Shaping an antibody Fv against D-ribose pyranase

The target is D-ribose pyranase from Yersinia pseudotuberculosis serotype IB.

Target sequence: MKKGVLLNADISAVISRLGHTDQIVIGDAGLPIPATTTRIDLALTRGVPGFLQVVDVVTQEMQVENAYLAEEIVKNNPQLHEALLVLLTQLEQRQENQIALRYISHEAFKEQTKQSRAVIRSGECSPFANIILGSGVTF

Starting Fv, numbered sequentially along each chain: VH: QITLKESGPTLVKPTQTLTLTCTFSGFSLTPHYLRLSWIRQPPGKALEWLASIDRSDQKSNNPSLKSRLTVTKDTSKNQVVLTMTNMDPVDTATYYCARRGIGSLQPLGGAVWGQGTLVTVSS VL: DIQMTQSPSSLSTSVGDRVTITCRASQGISNFLAWYQQKPGKAPKLLIYAASNLQSGVASRFSGSGSGTDFTFTISSLQPEDVATYFCQQNDVFTLTFGQGTKLEIK

Predicted structure:
Amino acid sequence: MKKGVLLNADISAVISRLGHTDQIVIGDAGLPIPATTTRIDLALTRGVPGFLQVVDVVTQEMQVENAYLAEEIVKNNPQLHEALLVLLTQLEQRQENQIALRYISHEAFKEQTKQSRAVIRSGECSPFANIILGSGVTF
Amino acid sequence: QITLKESGPTLVKPTQTLTLTCTFSGFSLTPHYLRLSWIRQPPGKALEWLASIDRSDQKSNNPSLKSRLTVTKDTSKNQVVLTMTNMDPVDTATYYCARRGIGSLQPLGGAVWGQGTLVTVSS
Amino acid sequence: DIQMTQSPSSLSTSVGDRVTITCRASQGISNFLAWYQQKPGKAPKLLIYAASNLQSGVASRFSGSGSGTDFTFTISSLQPEDVATYFCQQNDVFTLTFGQGTKLEIK
């Protein structure tokens, strides 16, 4: 049994193969997932697993240098947006680096998702609960 | 102690370019919920937001002035610089830099304002 | 492009009176609204953030309420030192917009 908090085999395999600047997406239950990307579907039921829980667990194993959010999260999901900003700030402290955060339109977000190595689907049913994470290096 | 101080010329001529520097101390722009903003106030008039910049150089400008404004930062010097082109007498105002947090994150990024600098535009 | 409409533009009242100032946003801004006090020749001072939270060090007679588009600022019992201009500010990720201000005077 793995000793770390990330137990999911499919996610672990994707993270182990990430090169610098490769991207993964963590999304809500409704985010369209391109046919060209690996789908890792964690959704069990409404709200399970939550978006923030998935981000927290994944980022314990992934070095992150870039993050992208849809602009629409700000007005349509303000509480989750604020919690996510706090999470990213704490992640920087753990990683001892800086994460470049960009806001892009939801349409641009969906287009950029096509280039990701995987899309991890959470059970989150609140709107625009999606993030693109860009991989960094630990050296 | 958190401080912000605006510096630059106090008198410019019409058509000239204004460059103002905000030097800050007691904090850094490392949290994702912080913004540094430029705001002006003409004598006796309302406040007008000009531009903002975050830690990742993501910028926003007042749409009515966007063609005239450039905002940049130098993190090694704790400075943010505003450039405003084609100055006109109507641009006479006190110019402020301010640190702000977004939403309900005020305990970590509450708004702190510099003392302001009066810039007069006249021939 | 969010407009903030503040009223009244000026108010003259007596020490001890309750003061109420309102702001209306042209579109929903959740609770992302701040209230400021500005005295002549001084930078604005933050009083209320996130519509209803009192900033540290600010007197408890100041309060705020509202969400969405309609917001209210209240001074429960006006004091002589409260003579100033008060204004609201929407405070989202991308833009800042200020109300026109309310000049508060004592009779």

All structures and binding effects here are computed, and none has been tested by experiment.

The first mutant, heavy-chain S104R in CDR-H3, ranks about the same as the start. Neither antibody can be placed reliably on the target, so there are no contacts to compare. A long, positive side chain here is not enough by itself, and the starting design stays.

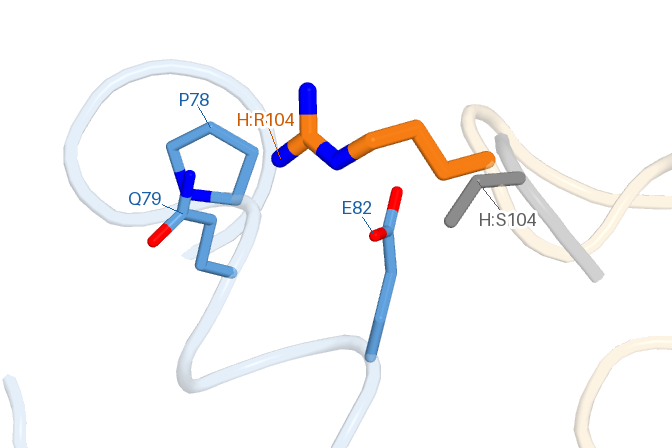
Heavy-chain S104R with target P78, Q79 and E82, showing the old side chain in gray, the new one in orange and target residues in blue. These views use one predicted model apiece and draw its polar contacts as dashes; some don't hold up in repeat predictions, and the text doesn't count them.

Combining S104R with R55H, S56Y and Q58N in CDR-H2, all on the heavy chain, gives a mutant that ranks far better. A well-defined complex now appears. Heavy-chain Y56 hydrogen-bonds to target E92 and lies against I99 and A100, while heavy-chain N58 hydrogen-bonds to the backbone of target L101 and rests on Y103. Heavy-chain H55 grazes target Q98, and heavy-chain R104 forms a salt bridge with target E82.

CDR-H2 thus meets a target strand, whose backbone offers polar partners for an amide such as asparagine. S104R did little alone, so the CDR-H2 changes probably matter, though none can be singled out. All four mutations are carried forward as the best design so far.

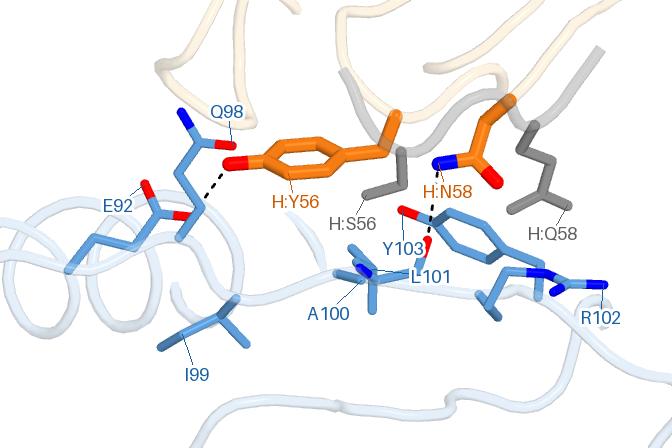
Heavy-chain S56Y and Q58N with target E92 and the stretch from Q98 to Y103.

With heavy-chain N58D and, in CDR-L3, light-chain D92H, the modelled interface deteriorates sharply. No reliable placement remains. Light-chain D92 only brushed target V74 and K75, whereas heavy-chain N58 bonded to the target backbone. Aspartate adds a charge and lacks asparagine's hydrogen-bond donor, a plausible cause that this pair cannot isolate.

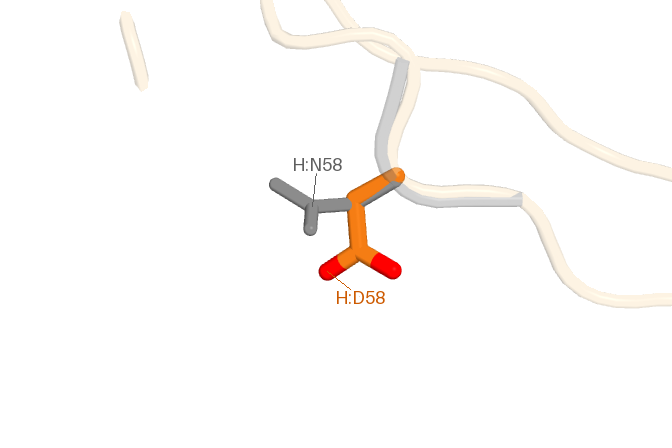
Heavy-chain N58D, with the old binder laid onto the new pose and no target residue near enough to draw.

Light-chain F94L, in CDR-L3, is predicted to bind more weakly. Phenylalanine touches both target V74 and Y103, but leucine keeps only V74. Spanning the helix and strand that carry these residues seems to require the reach of an aromatic ring, and phenylalanine stays.

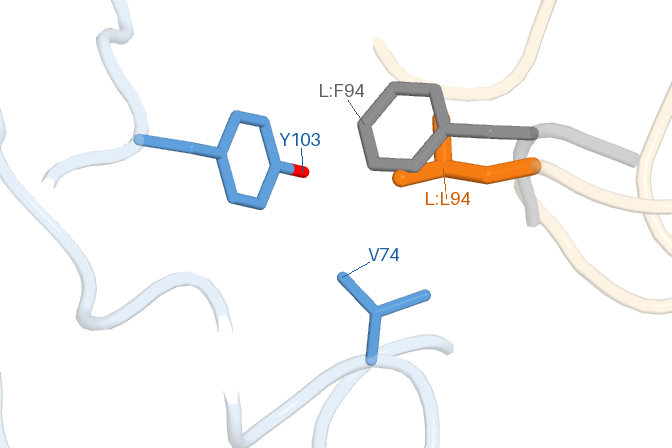
Light-chain F94L with target V74 and Y103.

A mutant carrying heavy-chain Y33I, Y56I and G103H with light-chain D92S ranks far worse and has no dependable pose. Heavy-chain Y33, in CDR-H1, had rested on target V86 and T89, and heavy-chain Y56 had made a hydrogen bond that an isoleucine side chain cannot. Heavy-chain G103, in CDR-H3, lay just within reach of target E82, where histidine may not fit. Any of these could contribute.

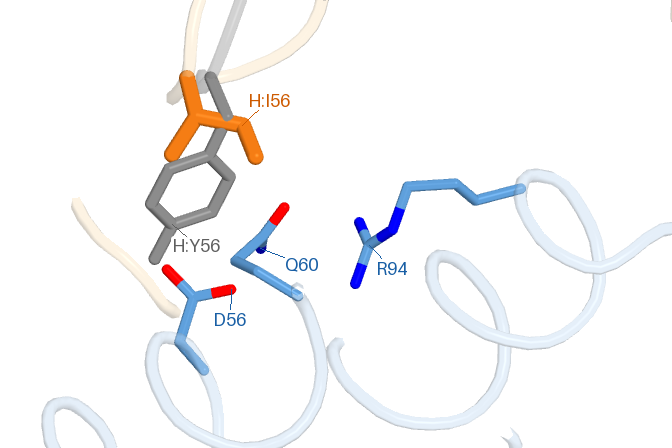
Heavy-chain Y56I, with the old binder laid onto the new pose, beside target D56, Q60 and R94.

Heavy-chain H32I, Y56T, I102K and R104S together are predicted to be very harmful. The defined complex is again lost. Heavy-chain H32, in CDR-H1, had nestled among target L85, L88, E92 and L101, hydrogen-bonding to T89, E92 and the I99 backbone. Isoleucine cannot copy that blend of flat shape and polarity. Lysine also puts a charge where heavy-chain I102 met the hydrophobic target L85, and the salt bridge to target E82 goes. The blame cannot be divided among the four.

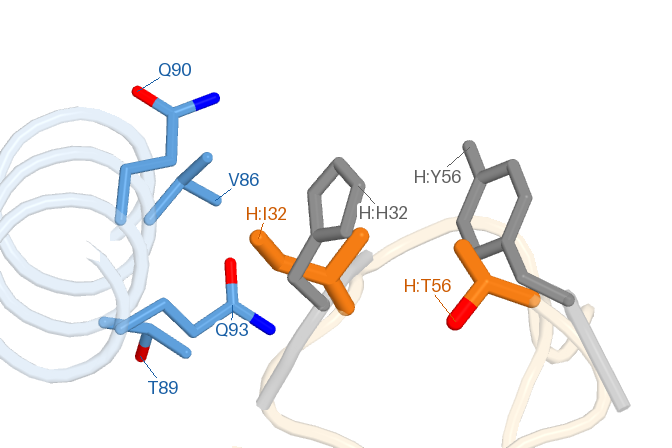
Heavy-chain H32I and Y56T, with the old binder laid onto the new pose, beside target V86, T89, Q90 and Q93.

Heavy-chain Y56S alone is predicted to be harmless, ranking level with the best design so far. Serine gives up the bond to target E92 but hydrogen-bonds to the backbone of target I99 and L101, and heavy-chain H55 takes over the E92 bond. These exchanges appear to offset the missing ring. With no net gain, tyrosine is kept.

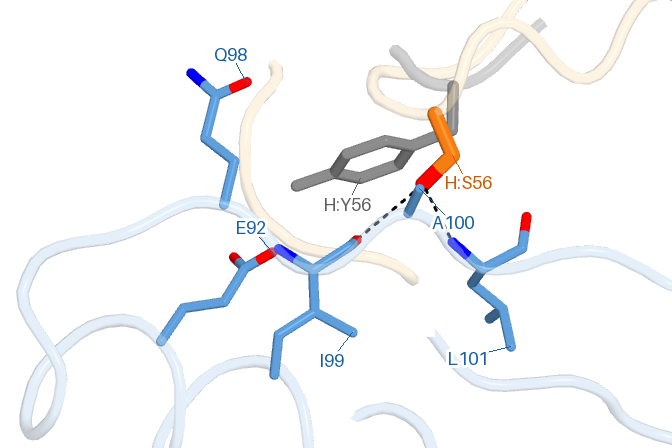
Heavy-chain Y56S with target E92 and Q98 through L101.

The CDR-H1 pair of heavy-chain T30N and P31Q ranks far worse. Threonine had only skimmed target E92 and Q98, while proline sat against target T89, and the mutant cannot be placed with confidence. Proline restricts the backbone, so its removal may loosen the loop that presents heavy-chain H32, although the pair does not separate the two effects.

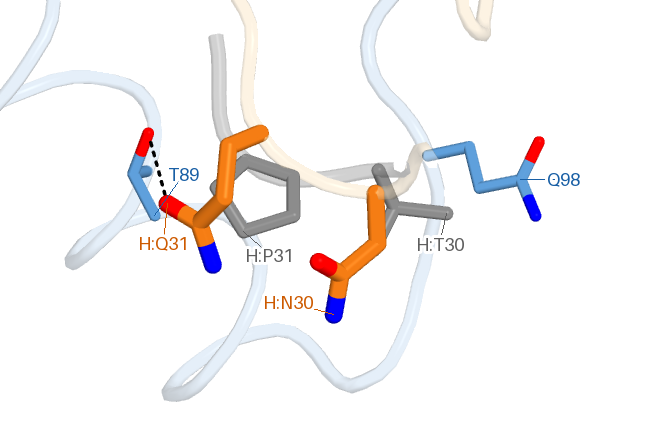
Heavy-chain T30N and P31Q with target T89 and Q98.

When heavy-chain Y56S is joined by N58Q, the modelled interface deteriorates. Glutamine still bonds to the backbone of target L101, but leans on R102 instead of Y103, and the serine now bonds only to the backbone of target I99. Since Y56S alone was neutral, glutamine's extra methylene is the likely problem, at least alongside serine.

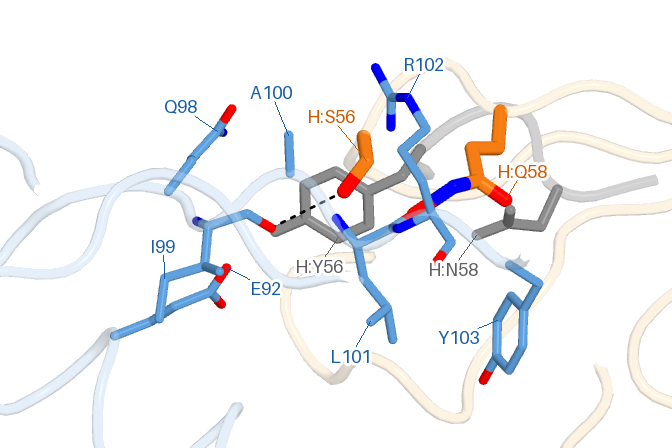
Heavy-chain Y56S and N58Q with target E92 and Q98 through Y103.

Heavy-chain R104G is predicted to bind more tightly. The salt bridge to target E82 gives way to a hydrogen bond from the glycine backbone, and the backbone of heavy-chain Y56 gains a bond to target R102. Glycine may let CDR-H3 turn its main chain toward the carboxylate, while an exposed salt bridge often yields little because water competes for both charges. G104 is carried forward.

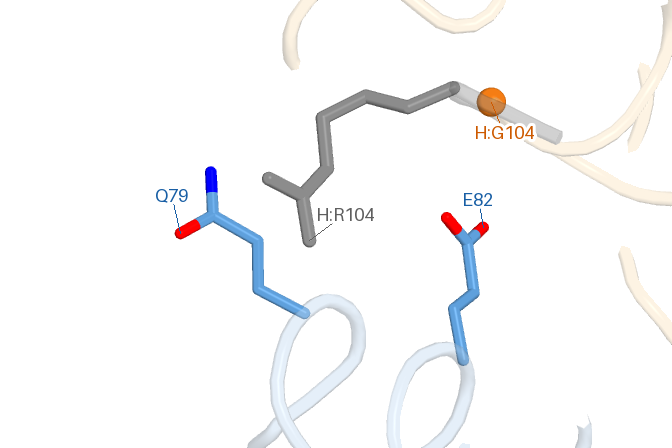
Heavy-chain R104G with target Q79 and E82.

Light-chain F32Y, in CDR-L1, ranks slightly better. The ring stays against target P78 and E82, and the new hydroxyl allows a hydrogen bond to E82. Adding a polar partner without sacrificing packing probably explains the small gain, and Y32 joins the best design so far.

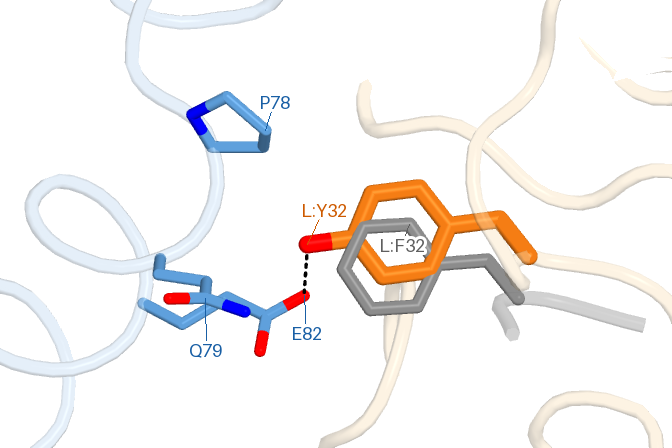
Light-chain F32Y with target P78, Q79 and E82.

In CDR-H3, heavy-chain L105Y is predicted to be harmful. Tyrosine keeps leucine's contacts with target E82 and V86, and its backbone now bonds to E82. However, heavy-chain G104 loses its own bond to that glutamate, and light-chain Y32 no longer packs against it. The larger ring seems to disturb its neighbors, so leucine stays.

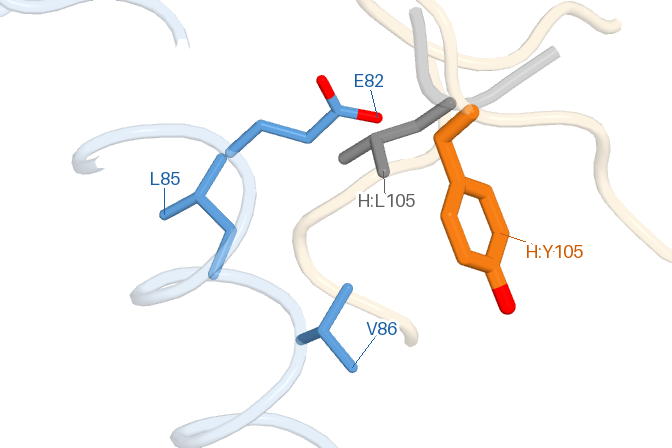
Heavy-chain L105Y with target E82, L85 and V86.

Heavy-chain T30H leaves predicted binding essentially unchanged. Histidine turns a glancing contact with target Q98 into packing and a hydrogen bond. Meanwhile heavy-chain H32 loses its bond to target E92, and heavy-chain I102 leaves target L85. Gains and losses apparently cancel, and the mutation is not kept.

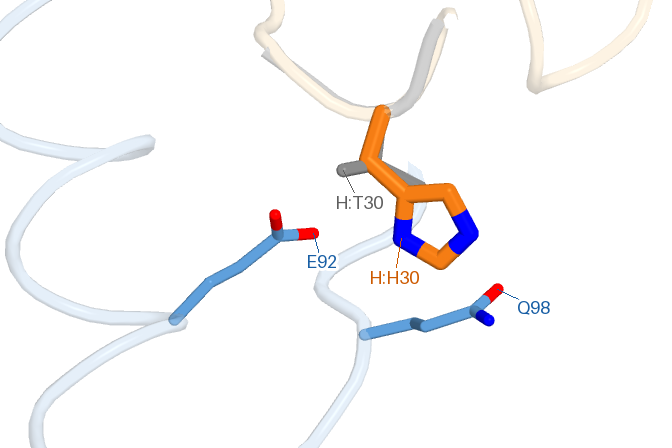
Heavy-chain T30H with target E92 and Q98.

Light-chain T95S, in CDR-L3, ranks about level. Neither side chain makes a lasting contact with the target, which is probably why removing a methyl group matters so little. Threonine remains.

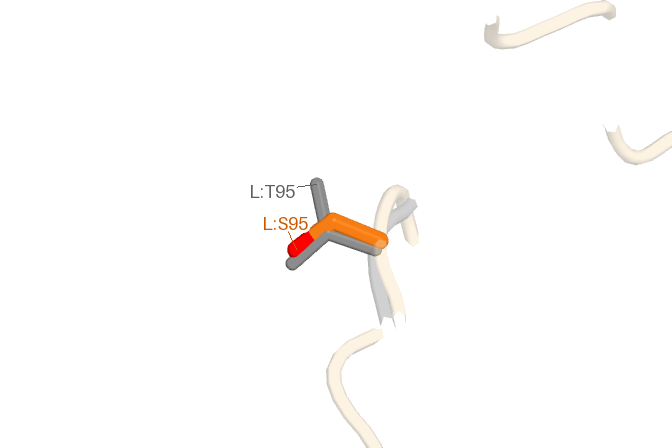
Light-chain T95S, with no target residue near enough to draw.

Heavy-chain T30Y is predicted to bind more weakly. Like histidine, tyrosine packs and hydrogen-bonds with target Q98, and heavy-chain H32 loses its bond to target E92. This time target T89 also loses its bond with the heavy-chain H32 backbone and its contact with heavy-chain Y33. A bulky residue at the rim may gain its contact at the expense of more valuable ones nearby.

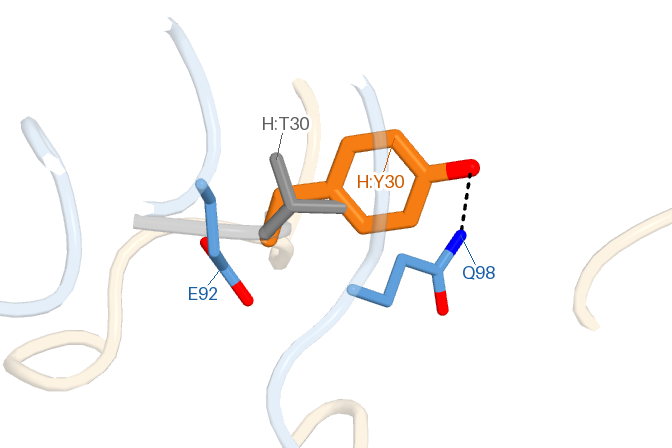
Heavy-chain T30Y with target E92 and Q98.

With heavy-chain L36F, N58E, G103F and Q106T, the modelled interface deteriorates severely, leaving no trustworthy pose. Heavy-chain L36 and Q106 had no steady target contact, though they may support loop shape. More direct suspects are the acid replacing the amide that bonded to target L101, and the ring replacing a glycine near target E82, but neither is isolated.

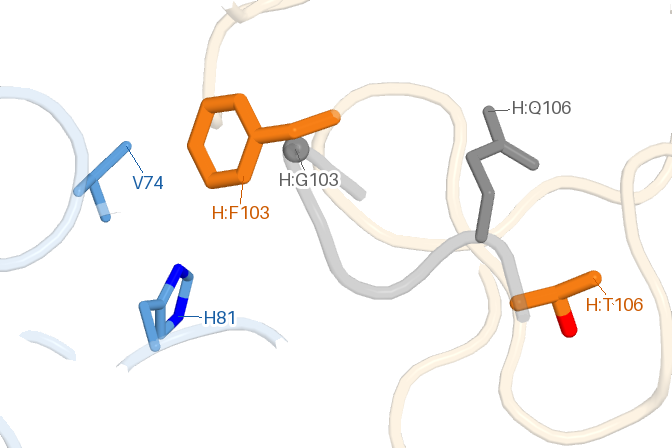
Heavy-chain G103F and Q106T, with the old binder laid onto the new pose, beside target V74 and H81.

Heavy-chain P31Q on its own ranks far worse. Glutamine touches target T89 just as proline does, and nothing is lost elsewhere, so the contacts do not explain the drop. A role for proline in holding CDR-H1 in shape would fit both this mutant and the earlier pairing with T30N.

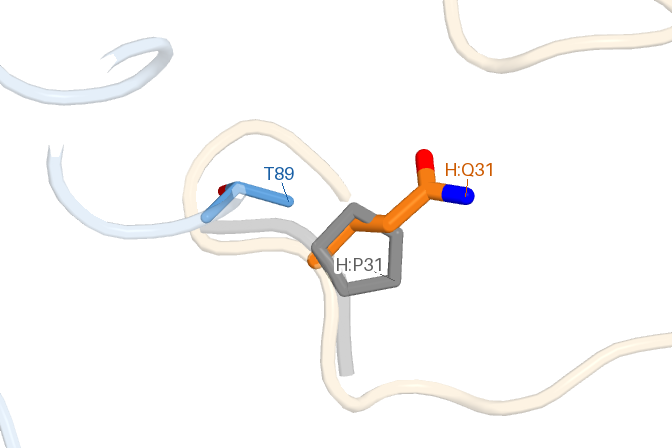
Heavy-chain P31Q with target T89.

Light-chain V93F and F94W together are predicted to be helpful. Valine reached only target V74, whereas phenylalanine also covers H81, L85 and Y103. Tryptophan retains target V74 and the Y103 contact that leucine had lost. Larger aromatic side chains seem to fill this mostly hydrophobic patch better. The added contacts belong to light-chain F93, but the gain can be credited only to the pair, and both are carried forward.

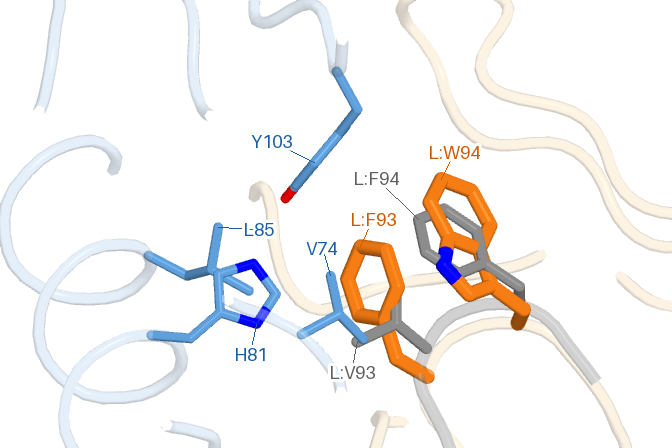
Light-chain V93F and F94W with target V74, H81, L85 and Y103.

The mutant with heavy-chain Y56S and N58E is predicted to bind far more weakly. The contacts with target E92 and I99 through Y103 give way to an uncertain placement. Serine was tolerated in an earlier design, so suspicion falls on glutamate. It is as long as glutamine and, like aspartate, cannot donate a hydrogen bond to a backbone carbonyl.

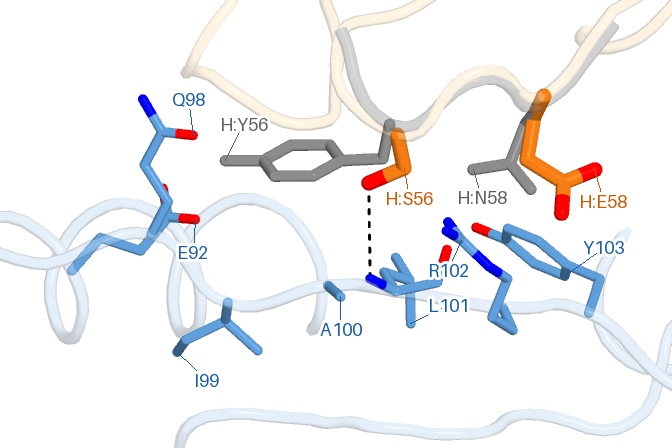
Heavy-chain Y56S and N58E with target E92 and Q98 through Y103.

The best design overall carries heavy-chain R55H, S56Y, Q58N and S104G with light-chain F32Y, V93F and F94W. It ranks far better than the start and has a confidently modelled interface.

Final sequence: VH: QITLKESGPTLVKPTQTLTLTCTFSGFSLTPHYLRLSWIRQPPGKALEWLASIDHYDNKSNNPSLKSRLTVTKDTSKNQVVLTMTNMDPVDTATYYCARRGIGGLQPLGGAVWGQGTLVTVSS VL: DIQMTQSPSSLSTSVGDRVTITCRASQGISNYLAWYQQKPGKAPKLLIYAASNLQSGVASRFSGSGSGTDFTFTISSLQPEDVATYFCQQNDFWTLTFGQGTKLEIK

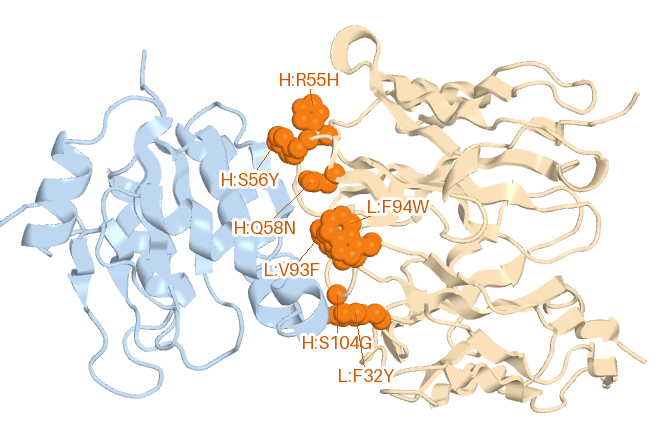
The whole final complex, with the target in pale blue, the binder in pale orange and side chains that differ from the start as orange spheres.

The predictions favor a binder that spans the target's helical surface from V74 to E92 and the neighboring strand. Heavy-chain H32 is central, a polar ring that packs among target L85, L88 and L101 and hydrogen-bonds to E92 and the I99 backbone, with proline preferred just before it. Along the strand, heavy-chain position 58 does best with the short, neutral amide of asparagine, and position 56 accepts tyrosine or serine. Target E82 is best met by the backbone of heavy-chain G104 and the hydroxyl of light-chain Y32, with heavy-chain L105 alongside. The patch around target V74 and Y103 favors large aromatics at light-chain positions 93 and 94.

The predictions disfavor glutamine at heavy-chain position 31, tyrosine at heavy-chain positions 30 and 105, and leucine at light-chain position 94. They also point away from longer or acidic side chains at heavy-chain position 58, although these appear only in combinations. Throughout, a new contact is expected to help most when it leaves the neighboring ones intact.